# Design review of a nanobody against a Reinekea YraN family protein

## The starting interface

The target is a YraN family protein from Reinekea, possibly a single domain of it, and the binder is a nanobody. All structures and binding effects described here are computed, with nothing measured.

Target sequence: MTSGHLQTGSASEDIALAHLEEHGLILVDKNVRFKAGEIDLICLDGKELVFVEVRFRKDERFGRAAETVTRAKQRKVIKAAALFLQSNRQWENHIMRFDVIGMNSHHEIEWIKGAFLATV

Starting nanobody: EVQLVESGGGTVQPGGSLRLSCEVSGTDFEIIRMGWDRQAPGKQRELVATITGKGYISYADSVKGRFAISRDKDKNTVYLEMNNLKPEDTAVYYCDVIYIDLTTSDVDRSWGQGTQVTVSS

Modelled complex:
Amino acid sequence: MTSGHLQTGSASEDIALAHLEEHGLILVDKNVRFKAGEIDLICLDGKELVFVEVRFRKDERFGRAAETVTRAKQRKVIKAAALFLQSNRQWENHIMRFDVIGMNSHHEIEWIKGAFLATV
Amino acid sequence: EVQLVESGGGTVQPGGSLRLSCEVSGTDFEIIRMGWDRQAPGKQRELVATITGKGYISYADSVKGRFAISRDKDKNTVYLEMNNLKPEDTAVYYCDVIYIDLTTSDVDRSWGQGTQVTVSS
Repeated sequence: MTSGHLQTGSASEDIALAHLEEHGLILVDKNVRFKAGEIDLICLDGKELVFVEVRFRKDERFGRAAETVTRAKQRKVIKAAALFLQSNRQWENHIMRFDVIGMNSHHEIEWIKGAFLATV
Repeated sequence: EVQLVESGGGTVQPGGSLRLSCEVSGTDFEIIRMGWDRQAPGKQRELVATITGKGYISYADSVKGRFAISRDKDKNTVYLEMNNLKPEDTAVYYCDVIYIDLTTSDVDRSWGQGTQVTVSS
């Protein structure tokens, strides 16, 4: 039994998705992978298309999970979002938003809306 | 704008099965999410099952393992197979569709007229 233990990114993503859905977001796609980068979750929040990076950190002594998204990772997510839009032109005119959901082993969720911009 | 046509409701005994369908028609739209809400007398409408345009499925806890949602992309039709029905499943079931209008880029949500499901002996 793995009670109280969060697994790899798939389990964390399911918990993150449930949290987002409780707050009214609608799943568009998930686990979108390109050679240049990947996107954990893509959701609709009203008029915004939201690209969500899900981070898990078992031990927060070295920072909260949401704070672990480096600029290099941000650039990969932004590249993946651009590639997604090339294949999903129905969204090309929507406002993009990049969110981070951080989780720890104590079932605490931190949701940072607009955590970074598509400026790189 | 889209139009929704629901069918498949009815009366069954506890433990029985029903299959609901909802056909979505219109021009220049793309489905983001299709699904089913239900509303029992005196209760709030609740989301029962959804399937996204990419095929991702979600269920309310109360129906997991008993209901199965699916879609036919060629006909823009969503189905709900309801098995092992219980009296608590008695409600009006509404087709619930979120779509994007490809000419305006607006996202809209539409509900069908509803179909009655009654589970009684």

Residues are numbered sequentially along each chain, not by an antibody scheme.

All three binding loops reach the target. In CDR1, Glu30 hydrogen-bonds to target Gln90, Ile32 rests against target Trp91, and Arg33 lies on target Ile26. CDR2 follows a target strand: Thr52 meets its Leu27, Lys54 forms a salt bridge with its Asp29, and Tyr56 spans its Leu27, Asp29 and Lys30. In CDR3, Ile98 contacts target Ile26, Ile100 sits against the target's helical Gln90 and Trp91, and Val107 covers target Leu44.

Each trial is compared with the parent sequence, meaning the best design up to that point.

## CDR2 and CDR1 along the target's strand and helices

Trial 1 makes the substitution Tyr56Thr. The tyrosine lies across target Leu27, Asp29 and Lys30, with hydrogen bonds to Asp29 and the Lys30 backbone. Predicted binding is sharply reduced. The variant has no reliable placement on the target, but threonine is probably too short to cover the strand or reach the same partners with its hydroxyl.

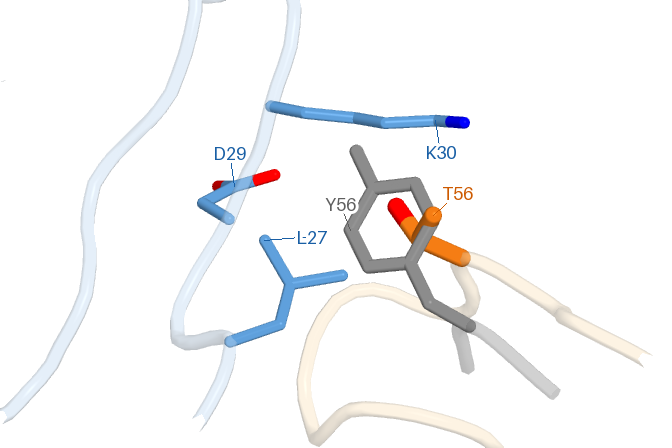
Tyr56Thr beside target Leu27, Asp29 and Lys30, with the old side chain in gray, the new one in orange and target residues in blue. These views use one predicted model apiece and draw its polar contacts as dashes; the description keeps to bonds found in a majority of the models.

Trial 2 tests Ser58Asn, where the serine only grazes Glu21 on a target helix. Predicted binding is essentially unchanged, and the parent sequence stays. Asparagine makes the same marginal contact, which suggests that these neutral polar side chains contribute little here.

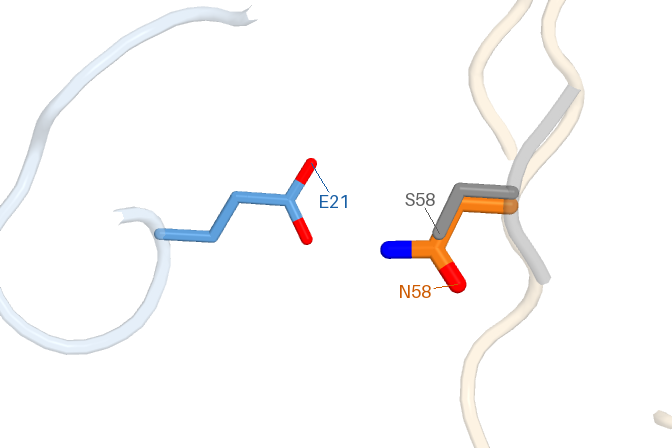
Ser58Asn next to target Glu21.

Trial 3 combines Glu30Tyr with Tyr56Lys, replacing the hydrogen-bond partner of target Gln90 and the ring on the target strand. The modelled interface deteriorates badly, and no dependable pose emerges. Losing Tyr56 could be enough, given trial 1, but the two effects cannot be separated.

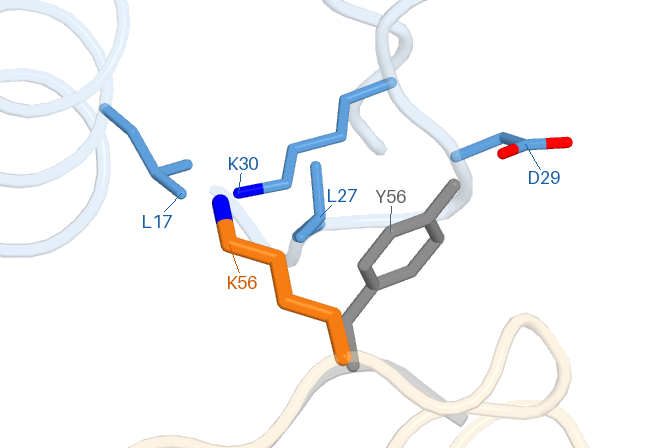
Tyr56Lys, overlaid on the parent pose, with target Leu17, Leu27, Asp29 and Lys30.

Trial 4 pairs Ile32Val, at the contact with target Trp91, and Ser58Lys, at the faint contact with target Glu21. The modelled interaction gets stronger, and both substitutions enter the parent sequence. Binder Val32 still meets Trp91, while Lys58 forms a salt bridge with Glu21. Elsewhere, binder Ile100 gains contact with target His94 and binder Leu102 with target Gln90, while binder Glu30 loses its hydrogen bond. The new charge pair is a plausible source of the gain, although this trial alone cannot assign credit.

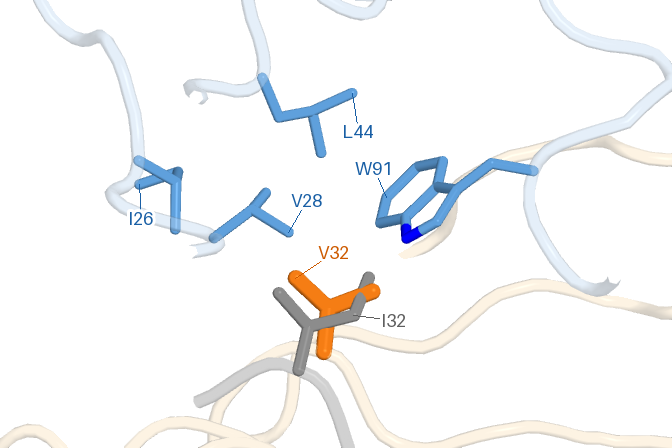
Ile32Val among target Ile26, Val28, Leu44 and Trp91.

Trial 5 introduces Lys54His. In the parent sequence, the lysine lies against target Asp29, pairs with its charge and hydrogen-bonds to target Asn88. The substitution is predicted to diminish binding greatly.

Histidine hydrogen-bonds to Asp29, including through the backbone, and contacts target Val32 and Phe84. Binder Thr52 gains a hydrogen bond to Asp29, and binder Val32 and Val107 reach target Val28 and Trp91, respectively. However, binder Tyr56 lets go of Asp29 and binder Arg33 leaves target Ile26. The added contacts apparently cannot make up for these losses and for the salt bridge, which a shorter, mostly neutral histidine does not keep.

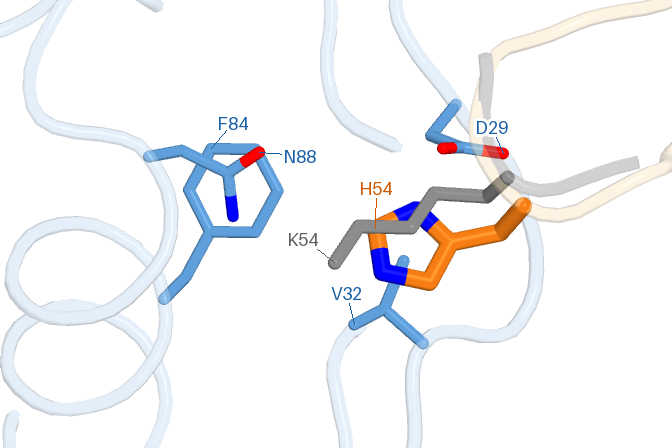
Lys54His with target Asp29, Val32, Phe84 and Asn88, the parent binder overlaid on the variant's pose.

## The surface around target Ile26 and Trp91

Trial 6 makes Arg33Asn, changing a side chain that rests on target Ile26. The modelled interaction gets much weaker, with no trustworthy bound arrangement. Arginine has a long hydrocarbon stem that can cover a nonpolar residue, and the short, polar asparagine probably cannot do the same.

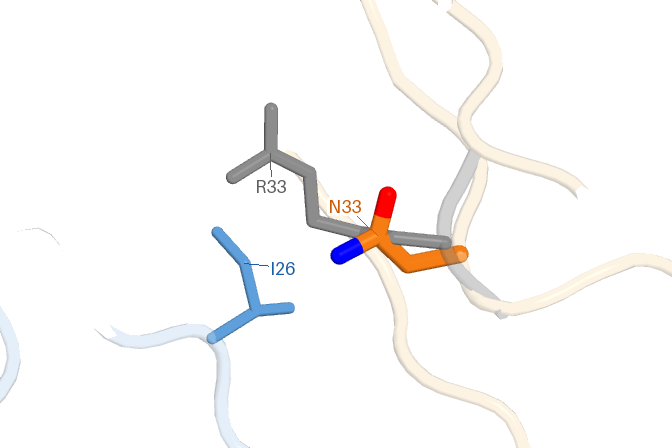
Arg33Asn near target Ile26, with the variant placed on the parent pose.

In trial 7, Val32Gly and Leu102Gln alter the binder's contacts with target Trp91 and Gln90, respectively. Together they are expected to hurt binding severely, and the complex cannot be modelled with confidence. Glycine removes a nonpolar side chain and may loosen CDR1, while glutamine makes a CDR3 contact more polar. Either or both could be responsible.

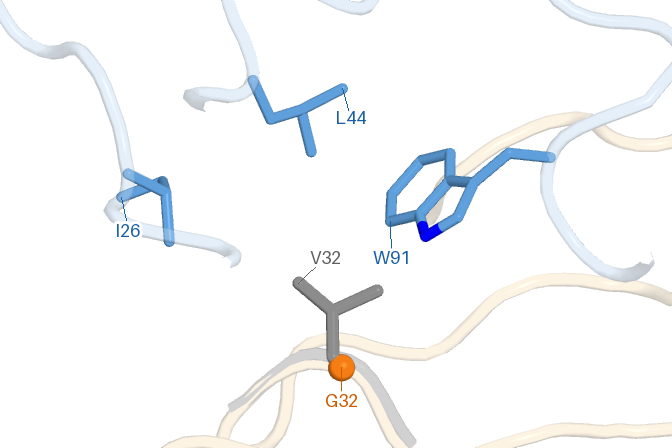
Val32Gly, superimposed on the parent pose, with target Ile26, Leu44 and Trp91.

Trial 8 returns to the arginine over target Ile26 with Arg33Val. Predicted binding is greatly reduced, and the pose is uncertain. Nonpolar character alone therefore seems insufficient. Taken with trial 6, this points to a need for arginine's reach, its charge or both.

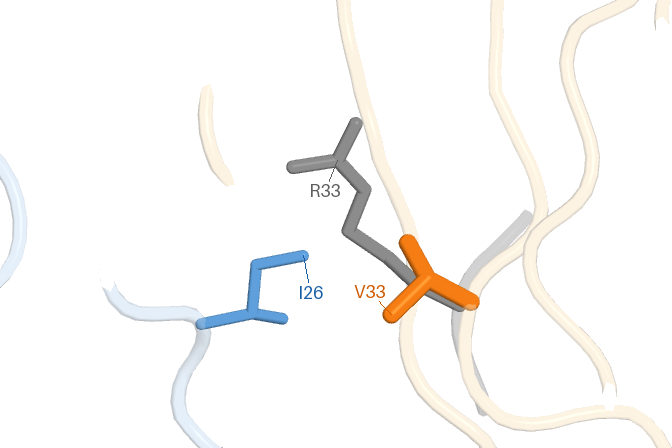
Arg33Val beside target Ile26.

## CDR2 near target Glu21 and Leu27

Trial 9 applies Lys58Asn to the lysine that pairs with target Glu21. The modelled interface deteriorates, though less than in the Arg33 trials. Asparagine only brushes the glutamate, and the salt bridge is gone. Because binder Val32 stays in place, and asparagine matches serine in trial 2, Lys58 probably supplies at least part of the gain in trial 4.

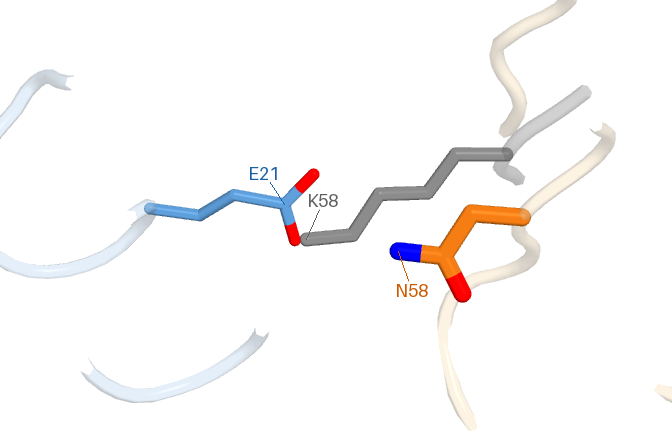
Lys58Asn opposite target Glu21.

Trial 10 tests Thr52Phe, where the parent's threonine makes only slight contact with target Leu27. This is predicted to diminish binding heavily, leaving no credible pose to inspect. A phenyl ring may crowd the strand or distort CDR2, so a light contact need not mean there is room to fill.

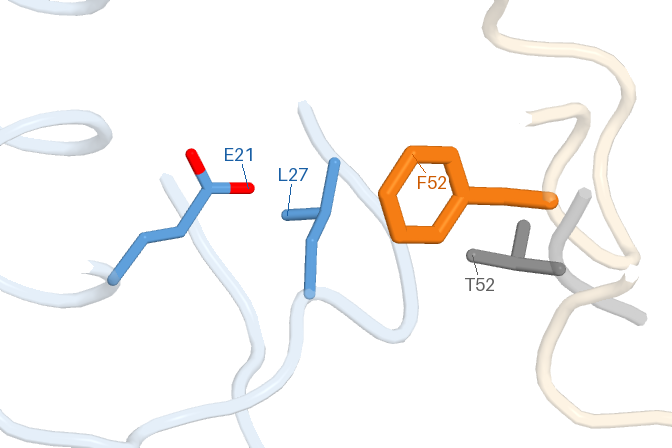
Thr52Phe with target Glu21 and Leu27.

## The nonpolar patch around target Leu44

Trial 11 shortens a CDR3 side chain lying against target Ile26, through Ile98Val. Predicted binding is about the same, and the parent sequence keeps isoleucine. Valine preserves the Ile26 contact, although binder Leu102 loses its contact with target Gln90. The extra carbon of isoleucine appears dispensable.

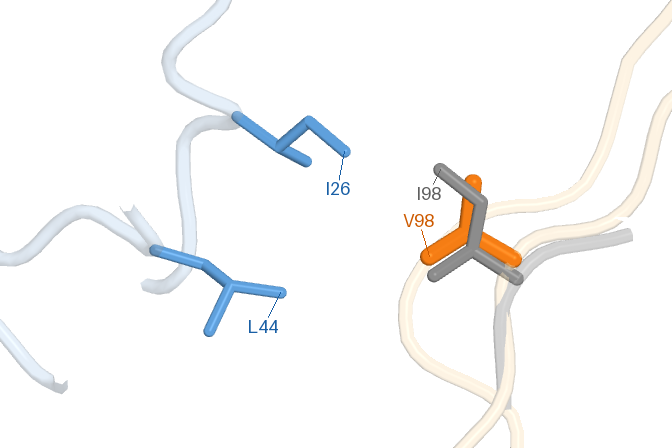
Ile98Val beside target Ile26 and Leu44.

Trial 12 joins Val32Trp, at the contact with target Trp91, to Lys54Ala, at the contacts with target Asp29 and Asn88. The modelled interaction gets far weaker, and the binder has no reliable position. Alanine cannot form the salt bridge and tryptophan may be too bulky, but their separate costs are unknown.

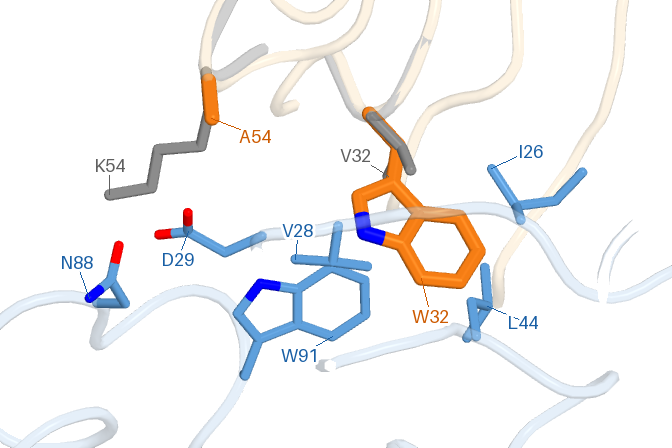
Val32Trp and Lys54Ala, overlaid on the parent pose, with target Ile26, Val28, Asp29, Leu44, Asn88 and Trp91.

Trial 13 combines Arg33Ser and Val107Asp, whose original side chains cover target Ile26 and Leu44. The modelled interface deteriorates severely, with no convincing bound structure. Placing a carboxylate against leucine is likely to be costly. However, the other replacements of Arg33 do similar damage by themselves, so this says little about position 107 alone.

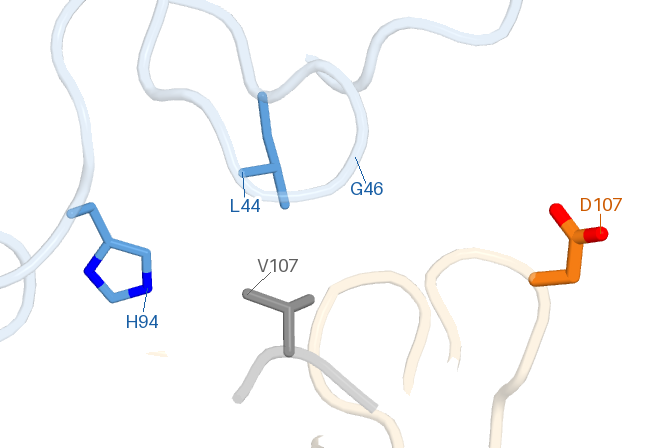
Val107Asp, placed on the parent pose, with target Leu44, Gly46 and His94.

## Contacts at target Asp29 and Gln90

Trial 14 makes Lys54Val, replacing the partner of target Asp29 and Asn88. The substitution is expected to hurt binding greatly. No pose is secure enough to show new contacts, but valine's side chain offers neither charge nor hydrogen bonds. As with histidine, the likely deficit is a long, positively charged side chain.

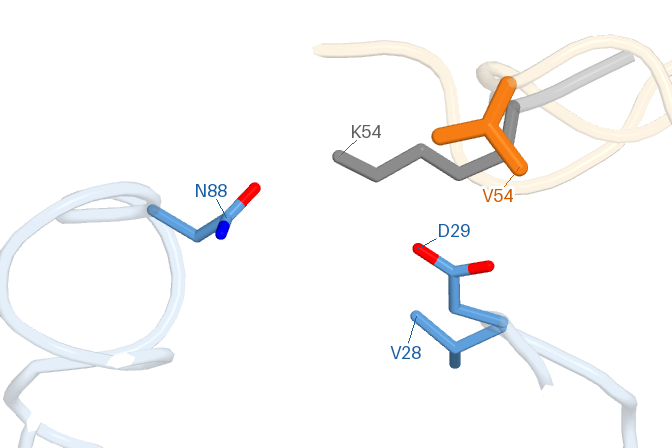
Lys54Val with target Val28, Asp29 and Asn88.

Trial 15 tests Tyr56Arg at the ring spanning target Leu27, Asp29 and Lys30. Predicted binding is much reduced, and the binder's placement is unresolved. Arginine could in principle pair with Asp29, but it would also bring positive charge near target Lys30 and binder Lys54. All the replacements tried here lack tyrosine's aromatic ring, which seems the simplest shared explanation.

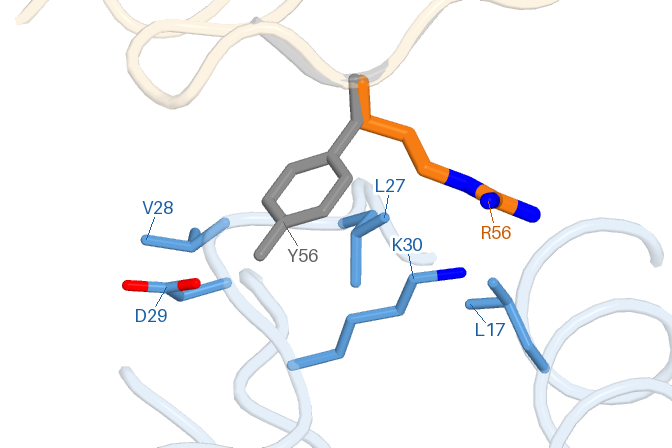
Tyr56Arg, superimposed on the parent pose, with target Leu17, Leu27, Val28, Asp29 and Lys30.

Trial 16 introduces Glu30Ser in CDR1, where the glutamate leans on target Gln90 without its original hydrogen bond. This is predicted to boost binding, and Ser30 joins the parent sequence. Serine scarcely reaches Gln90, so the contacts do not explain the gain. One possibility is that it avoids the cost of holding a flexible, unpaired charge at the interface.

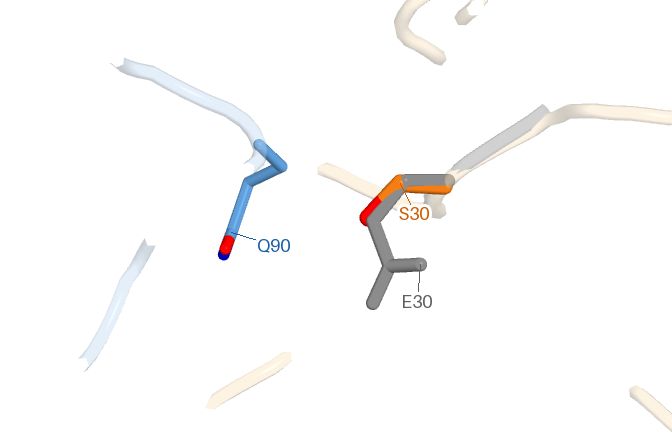
Glu30Ser next to target Gln90.

Trial 17 repeats Lys54His, now with Ser30 present and the lysine still engaging target Asp29 and Asn88. Again the modelled interaction gets far weaker. Histidine contacts and hydrogen-bonds to Asp29 without a salt bridge, and the pose shifts. Binder Val32 and Thr52 meet target Val28, and Thr52 hydrogen-bonds to Asp29, while binder Tyr56 loses Asp29 and binder Ile98 loses target Ile26. In both backgrounds, lysine seems to help hold CDR2 where Tyr56 can engage the strand fully.

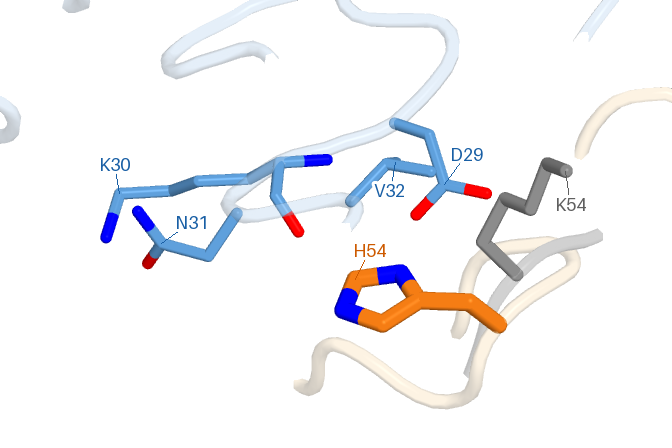
Lys54His with target Asp29, Lys30, Asn31 and Val32, the parent binder overlaid on the variant's pose.

## The whole interface

The best design comes from trial 16 and carries Glu30Ser, Ile32Val and Ser58Lys. Its predicted binding is greatly improved over the start, although confidence in the modelled interface is only moderate.

Final nanobody: EVQLVESGGGTVQPGGSLRLSCEVSGTDFSIVRMGWDRQAPGKQRELVATITGKGYIKYADSVKGRFAISRDKDKNTVYLEMNNLKPEDTAVYYCDVIYIDLTTSDVDRSWGQGTQVTVSS

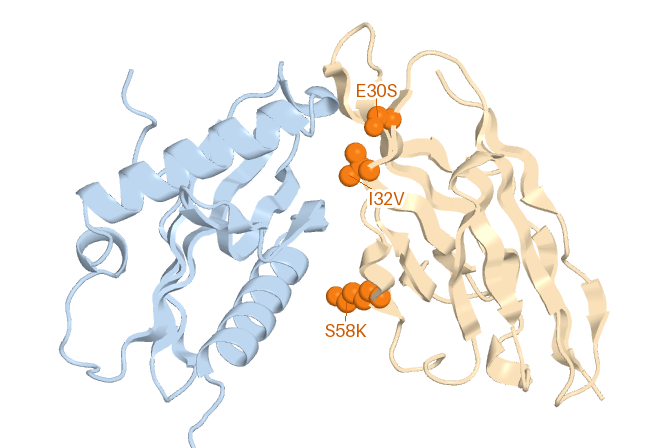
The final complex, with the target in pale blue, the binder in pale orange and the side chains that differ from the start as orange spheres.

The predictions favor a binder that meets the target's acidic residues with long, positive side chains: Lys54 at target Asp29 and Lys58 at target Glu21. They also favor the ring and hydroxyl of Tyr56 along the target strand and the long side chain of Arg33 over target Ile26. At binder position 30, a small neutral serine is preferred to glutamate.

Nonpolar binder residues supply much of the remaining modelled contact: Val32 on target Trp91, isoleucine or valine at 98 on target Ile26, Ile100 and Leu102 around target Gln90, and Val107 on target Leu44. Of these, only position 98 is tested alone. The final model also shows a backbone hydrogen bond between binder Ser105 and target His94 and a salt bridge between binder Asp106 and target Lys47, neither probed by substitution.

The predictions argue against shortening Arg33, neutralizing Lys54 or Lys58, removing the ring of Tyr56, or placing a bulky ring at binder position 52. They favor keeping the salt bridge and the tyrosine together at target Asp29, even over alternatives that add contacts elsewhere.